# Side-chain variants of a minibinder against a dTTP/UTP pyrophosphatase

The target was a dTTP/UTP pyrophosphatase from Armatimonadota, with this sequence: MLASSSPRRQSMLREIFPEFEVAPAEIDETPPPGLPPEEVALELARAKALATFGSRPQALVLAGDTLVVLTSGSTKEILGKPESPEEAVAMLQKLSGRAHEVFTAMYLLWPDGEYGFVERSLVRFQELTLSEIAAYVASGEPMDKAGSYGIQGAAGGFIAEVEGSIKNVAGLPVERLREELARLFASDPTSA

The starting design was a 64-residue minibinder: MTHEWHPEIDEDGNLVLSVRVTDDNGNVAEADLVTENVDLSERVIRIVVDLMIQELEQELERMQ

Predicted complex (target, then binder):
Amino acid sequence: MLASSSPRRQSMLREIFPEFEVAPAEIDETPPPGLPPEEVALELARAKALATFGSRPQALVLAGDTLVVLTSGSTKEILGKPESPEEAVAMLQKLSGRAHEVFTAMYLLWPDGEYGFVERSLVRFQELTLSEIAAYVASGEPMDKAGSYGIQGAAGGFIAEVEGSIKNVAGLPVERLREELARLFASDPTSA
Amino acid sequence: MTHEWHPEIDEDGNLVLSVRVTDDNGNVAEADLVTENVDLSERVIRIVVDLMIQELEQELERMQ
Repeated sequence: MLASSSPRRQSMLREIFPEFEVAPAEIDETPPPGLPPEEVALELARAKALATFGSRPQALVLAGDTLVVLTSGSTKEILGKPESPEEAVAMLQKLSGRAHEVFTAMYLLWPDGEYGFVERSLVRFQELTLSEIAAYVASGEPMDKAGSYGIQGAAGGFIAEVEGSIKNVAGLPVERLREELARLFASDPTSA
Repeated sequence: MTHEWHPEIDEDGNLVLSVRVTDDNGNVAEADLVTENVDLSERVIRIVVDLMIQELEQELERMQ
């Protein structure tokens, strides 16, 4: 059971589970202040999983949260979904020609336990021209994505390098999730 | 510097945003942006055109 409204997470989860129910829960997604980004992502994923699990306590519930984090000196800035096209432009200008981190937290809840993890990727953008930013914003793609970009869309051409999982940058670390599921449910016949 | 822009719909039904910038010496730079997203709001169009203008102005400044 997937506690996410993200079409990308739904599509990628089918690589592991061909069928599942989708039951997103509404939670306050405001990042808690004063926590490292990894802990913010994990707490948000946990909150989503708990909200859905409360109504389905006999299910295996999976939730996720993805953060785009830009470090400038000693300051870490979490780039959420843009609230306006102007904010989308500003975020893309901040990311242009720089490296940033993508954290995707996954949280699993089932009747007998719970488990969470955070996967990190390092992404470096090419230097973006104003024309490239203009065309991407005109496409409408930025508006529902953390950091105002999606690696699977037109912004794939913005990326100079990815260290770590590309699927993690897209919003679900399929490789690691598969490993953790196998570890947690070793007696599961589907692993055989 | 002065600038002109206009929207139009092309033969394929795409939105085309055309921008022209002229400097004080009469040098001209021009660009078109083509998008299938024909339902852009006036706000988004203004943002996109402003970015296009900025780039063309920078291009003309490099020519001086």

All structures and outcomes were computed rather than measured, so every effect on binding should be read as a prediction.

The site comprised two mostly helical stretches of the target. One presented Pro85, Glu86 and Val89. The other ran from Thr129 to Gly140, with Leu130 and Ser131 at the start of a helix, Ala134, Ala135 and Ala138 along its face, and Ser139 at its end.

The starting binder met this surface with Leu33 and Thr35 from its third strand, Asn37 and Leu40 from the following loop, and Arg43, Val44, Ile47, Val48, Leu51 and Glu55 from its helix. Each design carried one mutation and was compared with the reference, meaning the best design up to that point.

## 1. E59K

With E59K, in the binder's helix, predicted affinity rose. Neither the glutamate nor the lysine made a persistent contact with the target, so direct interactions did not explain the gain. Reversing a charge on this acidic binder may have improved longer-range electrostatics or eased repulsion among the helix's own glutamates. Lys59 was carried forward in the new reference.

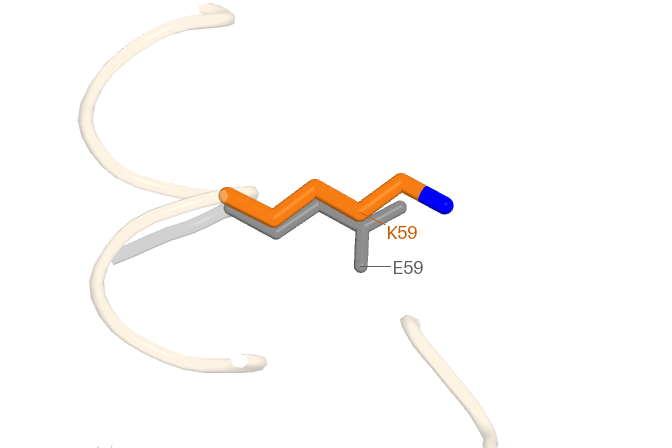
The binder's E59K mutation, with the old side chain in gray and the new one in orange; target residues, blue in these close-ups, are too distant to appear here. Dashes in these pictures mark polar contacts in a single prediction; some don't hold up in repeat predictions, and the text doesn't count them.

## 2. E55N

Predicted affinity fell sharply with E55N, one turn back along the helix. The binder's Glu55 had rested against target Leu130 and Ser131, hydrogen bonding to their backbone and to the serine side chain. With asparagine, the binder could not be placed reliably on the target. A carboxylate suits the exposed backbone amides at the start of a helix, and the shorter, neutral asparagine probably lacked both the reach and the charge for that role. Glu55 was retained.

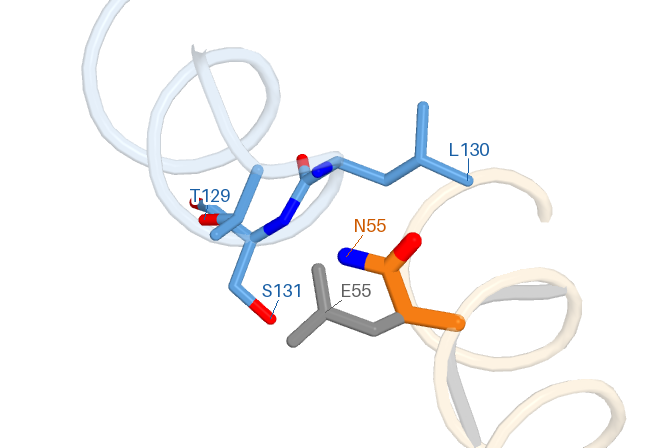
E55N overlaid on the reference pose, beside target Thr129, Leu130 and Ser131.

## 3. T35I

The strand mutation T35I brought a large fall in predicted affinity. The binder's Thr35 had only grazed target Ala138 and Ser139, yet the isoleucine design gave no dependable model of the complex. Light contact evidently did not imply spare room. Isoleucine adds bulk and removes a hydroxyl, and either change could have been costly beside the backbone carbonyls at the end of the target helix. The reference was unchanged.

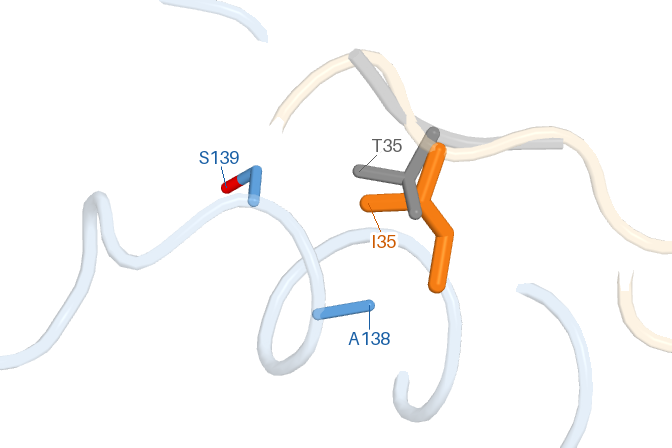
T35I superimposed on the reference pose, with target Ala138 and Ser139.

## 4. L51Y

For L51Y, in the middle of the binder's helix, predicted affinity fell steeply. Leu51 had nestled against target Val89, Ile133 and Ala134, bridging both stretches of the site. The tyrosine design had no well-defined binding position. Most likely this nonpolar patch could accommodate a leucine but not a longer, rigid ring tipped with a hydroxyl. Leucine stayed.

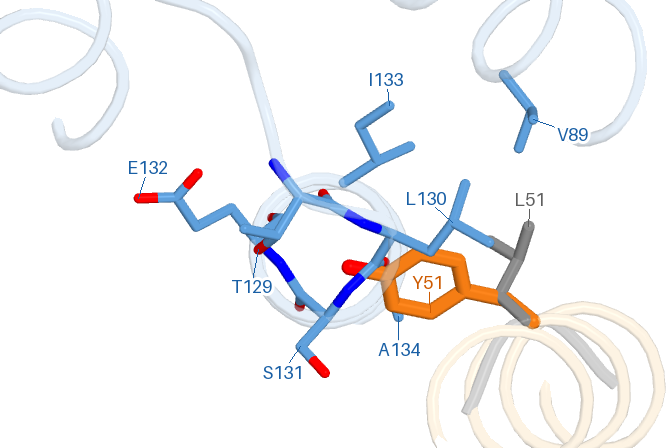
L51Y laid onto the reference pose, with target Val89 and the segment from Thr129 to Ala134.

## 5. V44L

The helix mutation V44L made predicted affinity fall. Both valine and leucine lay against target Pro85, so the extra carbon brought no new partner. The contacts alone did not account for the loss, although a longer side chain may have fitted less comfortably against the rigid proline ring. The mutation was not kept.

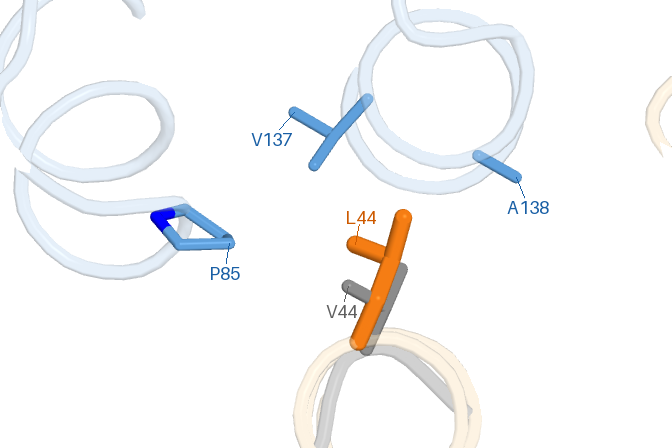
V44L with target Pro85, Val137 and Ala138.

## 6. V48I

V48I added a single carbon to the binder's helix, and predicted affinity fell a long way. Val48 had sat on target Ala134 and Ala138, whereas the isoleucine design could not be positioned with confidence. Alanines let a neighboring helix approach closely, so even this conservative mutation may have wedged the surfaces apart. The reference kept Val48.

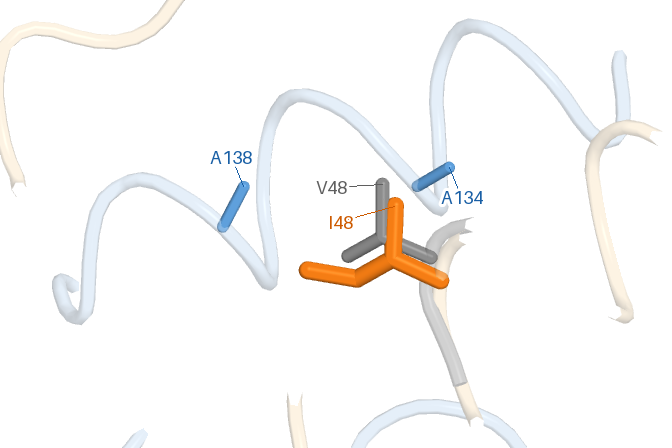
V48I beside target Ala134 and Ala138.

## 7. L33I

Predicted affinity was essentially unchanged by L33I, in the binder's third strand. Isoleucine covered target Ala134 and Ala135 just as leucine had. This position apparently tolerated different branching in an aliphatic side chain of the same volume. With no clear advantage to the mutation, Leu33 remained.

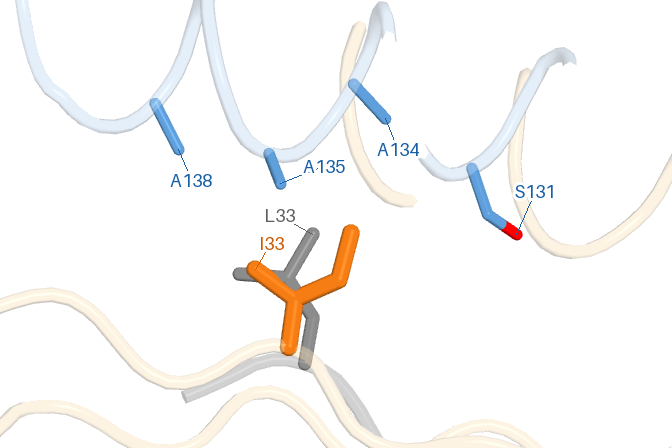
L33I with target Ser131, Ala134, Ala135 and Ala138.

## 8. L33F

At the same position, L33F caused a steep fall in predicted affinity. Where the binder's leucine had met target Ala134 and Ala135, phenylalanine left no trustworthy bound arrangement to inspect. Together with the isoleucine result, this suggested a limit on size or shape, since all three side chains are hydrophobic. The alanine face probably offered no recess for an aromatic ring. Leu33 was again retained.

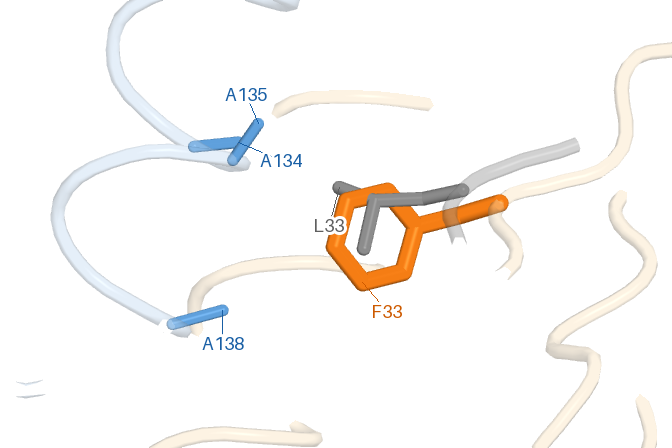
L33F near target Ala134, Ala135 and Ala138.

## 9. R43I

Predicted affinity fell heavily with R43I, near the start of the binder's helix. Arg43 had formed a salt bridge with target Glu86, and the isoleucine design found no convincing placement. A short hydrocarbon cannot pair with a carboxylate, so losing the charge was a likely cause, though branching close to the backbone may also have mattered. Arginine stayed in the reference.

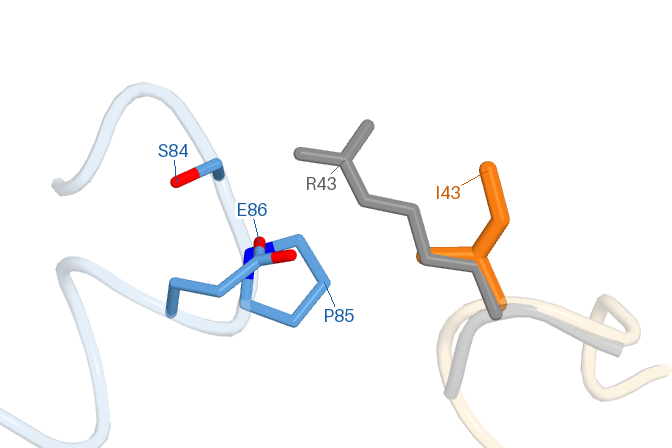
R43I with target Ser84, Pro85 and Glu86.

## 10. V44T

When V44T exchanged a methyl group in the binder's helix for a hydroxyl, predicted affinity rose. Threonine touched target Pro85 as valine had, and the new contacts appeared elsewhere. Binder Thr35 gained a hydrogen bond to the backbone of target Ala138, while binder Arg43 settled against target Pro85 and Glu86.

Threonine resembles valine in shape but is a little smaller and more polar, which may have let the binder seat more closely. That reading also fitted the loss with the larger leucine. Thr44 joined Lys59 in the reference.

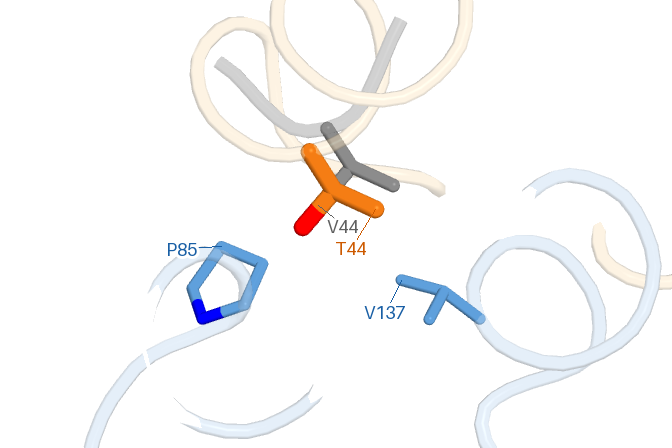
V44T beside target Pro85 and Val137.

## 11. N37T

In the binder's loop, N37T led to a fall in predicted affinity. Asn37 had hydrogen bonded to the backbone of target Ala138 and Ser139 and had also leaned on Ser139. Threonine preserved only the hydrogen bonding to the Ser139 backbone. The longer amide of asparagine seemed better able to cap the end of the target helix, and it was kept.

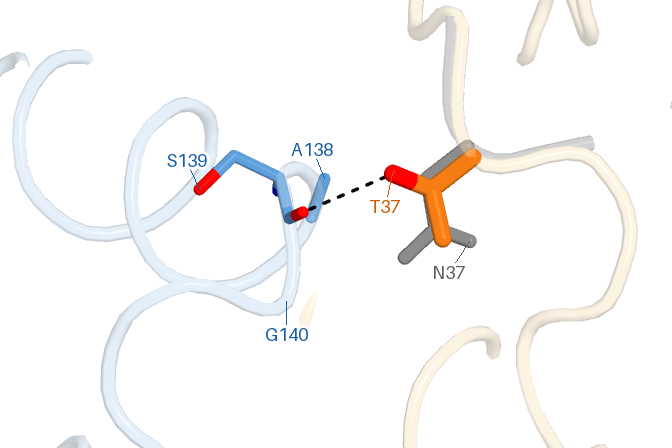
N37T with target Ala138, Ser139 and Gly140.

## 12. T35I with Thr44 present

On the reference containing Thr44, T35I sent predicted affinity sharply down. Binder Thr35 by now both rested on target Ala138 and hydrogen bonded to its backbone, a bond that an isoleucine side chain cannot make. As before, the mutant's position on the target was uncertain. The loss in both backgrounds argued for a small polar residue here, and Thr35 stayed.

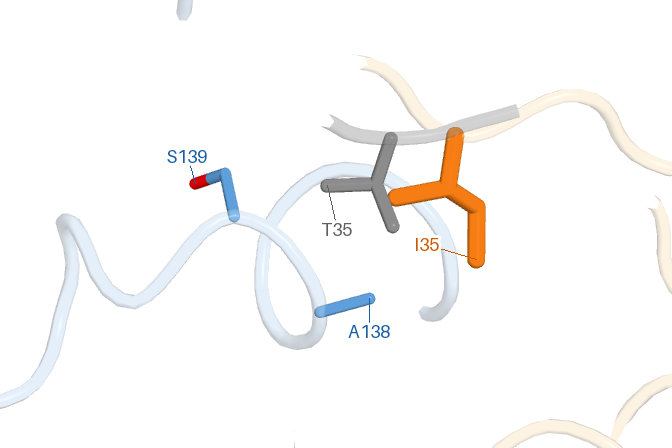
T35I next to target Ala138 and Ser139.

## 13. T44I

The helix mutation T44I produced a large fall in predicted affinity. Binder Thr44 had lain against target Pro85, but no reliable complex emerged with isoleucine. Threonine had thus outperformed valine, while leucine and isoleucine each lost to a smaller residue. Space beside the proline was probably tight, and isoleucine, branched nearer the backbone, may have been less able than leucine to turn its bulk aside. Thr44 was retained.

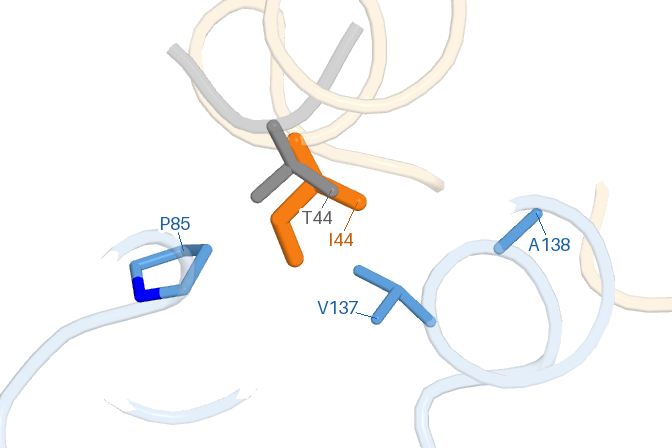
T44I with target Pro85, Val137 and Ala138.

## 14. M52W

With M52W, further along the binder's helix, predicted affinity fell far below that of the reference. Met52 had merely brushed target Ala134, and the tryptophan design could not be assigned a credible binding mode. A flexible methionine can bend away at the edge of an interface, whereas a broad indole may have obstructed the target helix or disturbed the binder's own packing. The mutation was dropped.

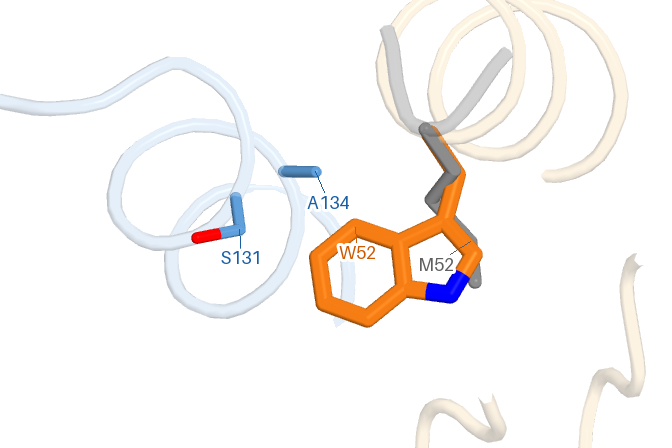
M52W near target Ser131 and Ala134.

## 15. I47V

I47V removed a carbon from the binder's helix, and predicted affinity rose. In the reference, Ile47 had contacted only target Glu86. Valine met both Glu86 and Pro85, restoring a proline contact present in the starting design. The smaller side chain plausibly allowed a snugger fit while keeping a nonpolar surface. Val47 was carried forward with Thr44 and Lys59.

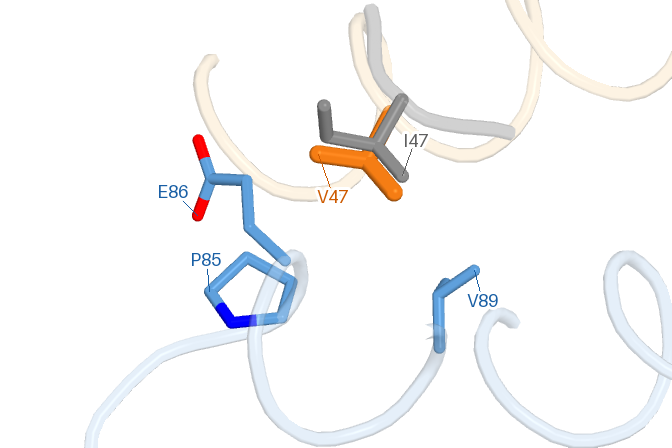
I47V with target Pro85, Glu86 and Val89.

## 16. R43L

Predicted affinity fell with the helix mutation R43L. Binder Arg43 had lain along target Pro85 and Glu86 and formed a salt bridge with the glutamate. Leucine kept the proline contact but lost Glu86 altogether, which supported a role for the charge pair. The penalty was milder than for R43I, although the references differed, so side-chain shape could not be singled out as the reason. Arg43 remained.

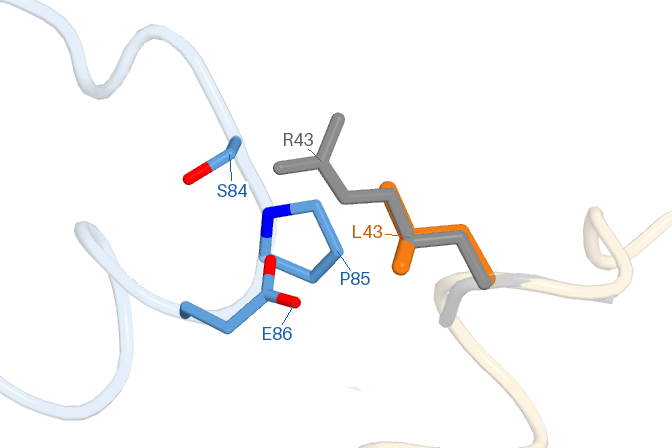
R43L beside target Ser84, Pro85 and Glu86.

## The final design

The best design was that of section 15, combining V44T, I47V and E59K. Its predicted affinity was far above that of the start, and its interface was modeled with confidence.

Its sequence was: MTHEWHPEIDEDGNLVLSVRVTDDNGNVAEADLVTENVDLSERTIRVVVDLMIQELEQKLERMQ

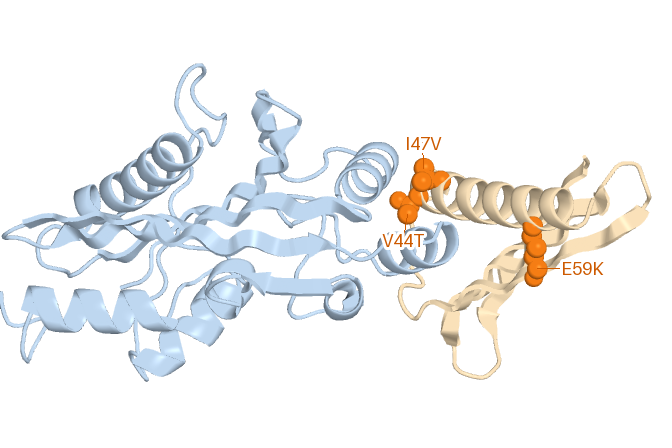
The whole final complex, with the target in pale blue, the binder in pale orange and the side chains that differ from the start as orange spheres.

## What the target wanted from a binder

The predictions favored a compact aliphatic center. Binder Val48 lay on target Ala134, Val137 and Ala138, and binder Leu51 on target Val89, Ile133 and Ala134. Leucine or isoleucine served about equally at binder position 33, over target Ala134 and Ala135. Binder Leu40 also touched target Ala138 but was never varied. Beside target Pro85, the smallest residues tried fared best: threonine at binder position 44 and valine at 47.

Around that center, the models preferred polar groups matched to specific partners. Binder Glu55 engaged target Ser131 at the start of the alanine-rich helix, binder Thr35 and Asn37 bonded to the backbone at its far end, and binder Arg43 paired with target Glu86. Lysine was favored over glutamate at binder position 59, despite making no lasting contact.

The predictions argued against aromatic rings at binder positions 33, 51 and 52, extra bulk at 44 and 48, and weakening the polar interactions at 35, 37, 43 and 55. Overall, they favored modest side chains that let the surfaces approach closely, with hydrogen bonds and a salt bridge at the edges.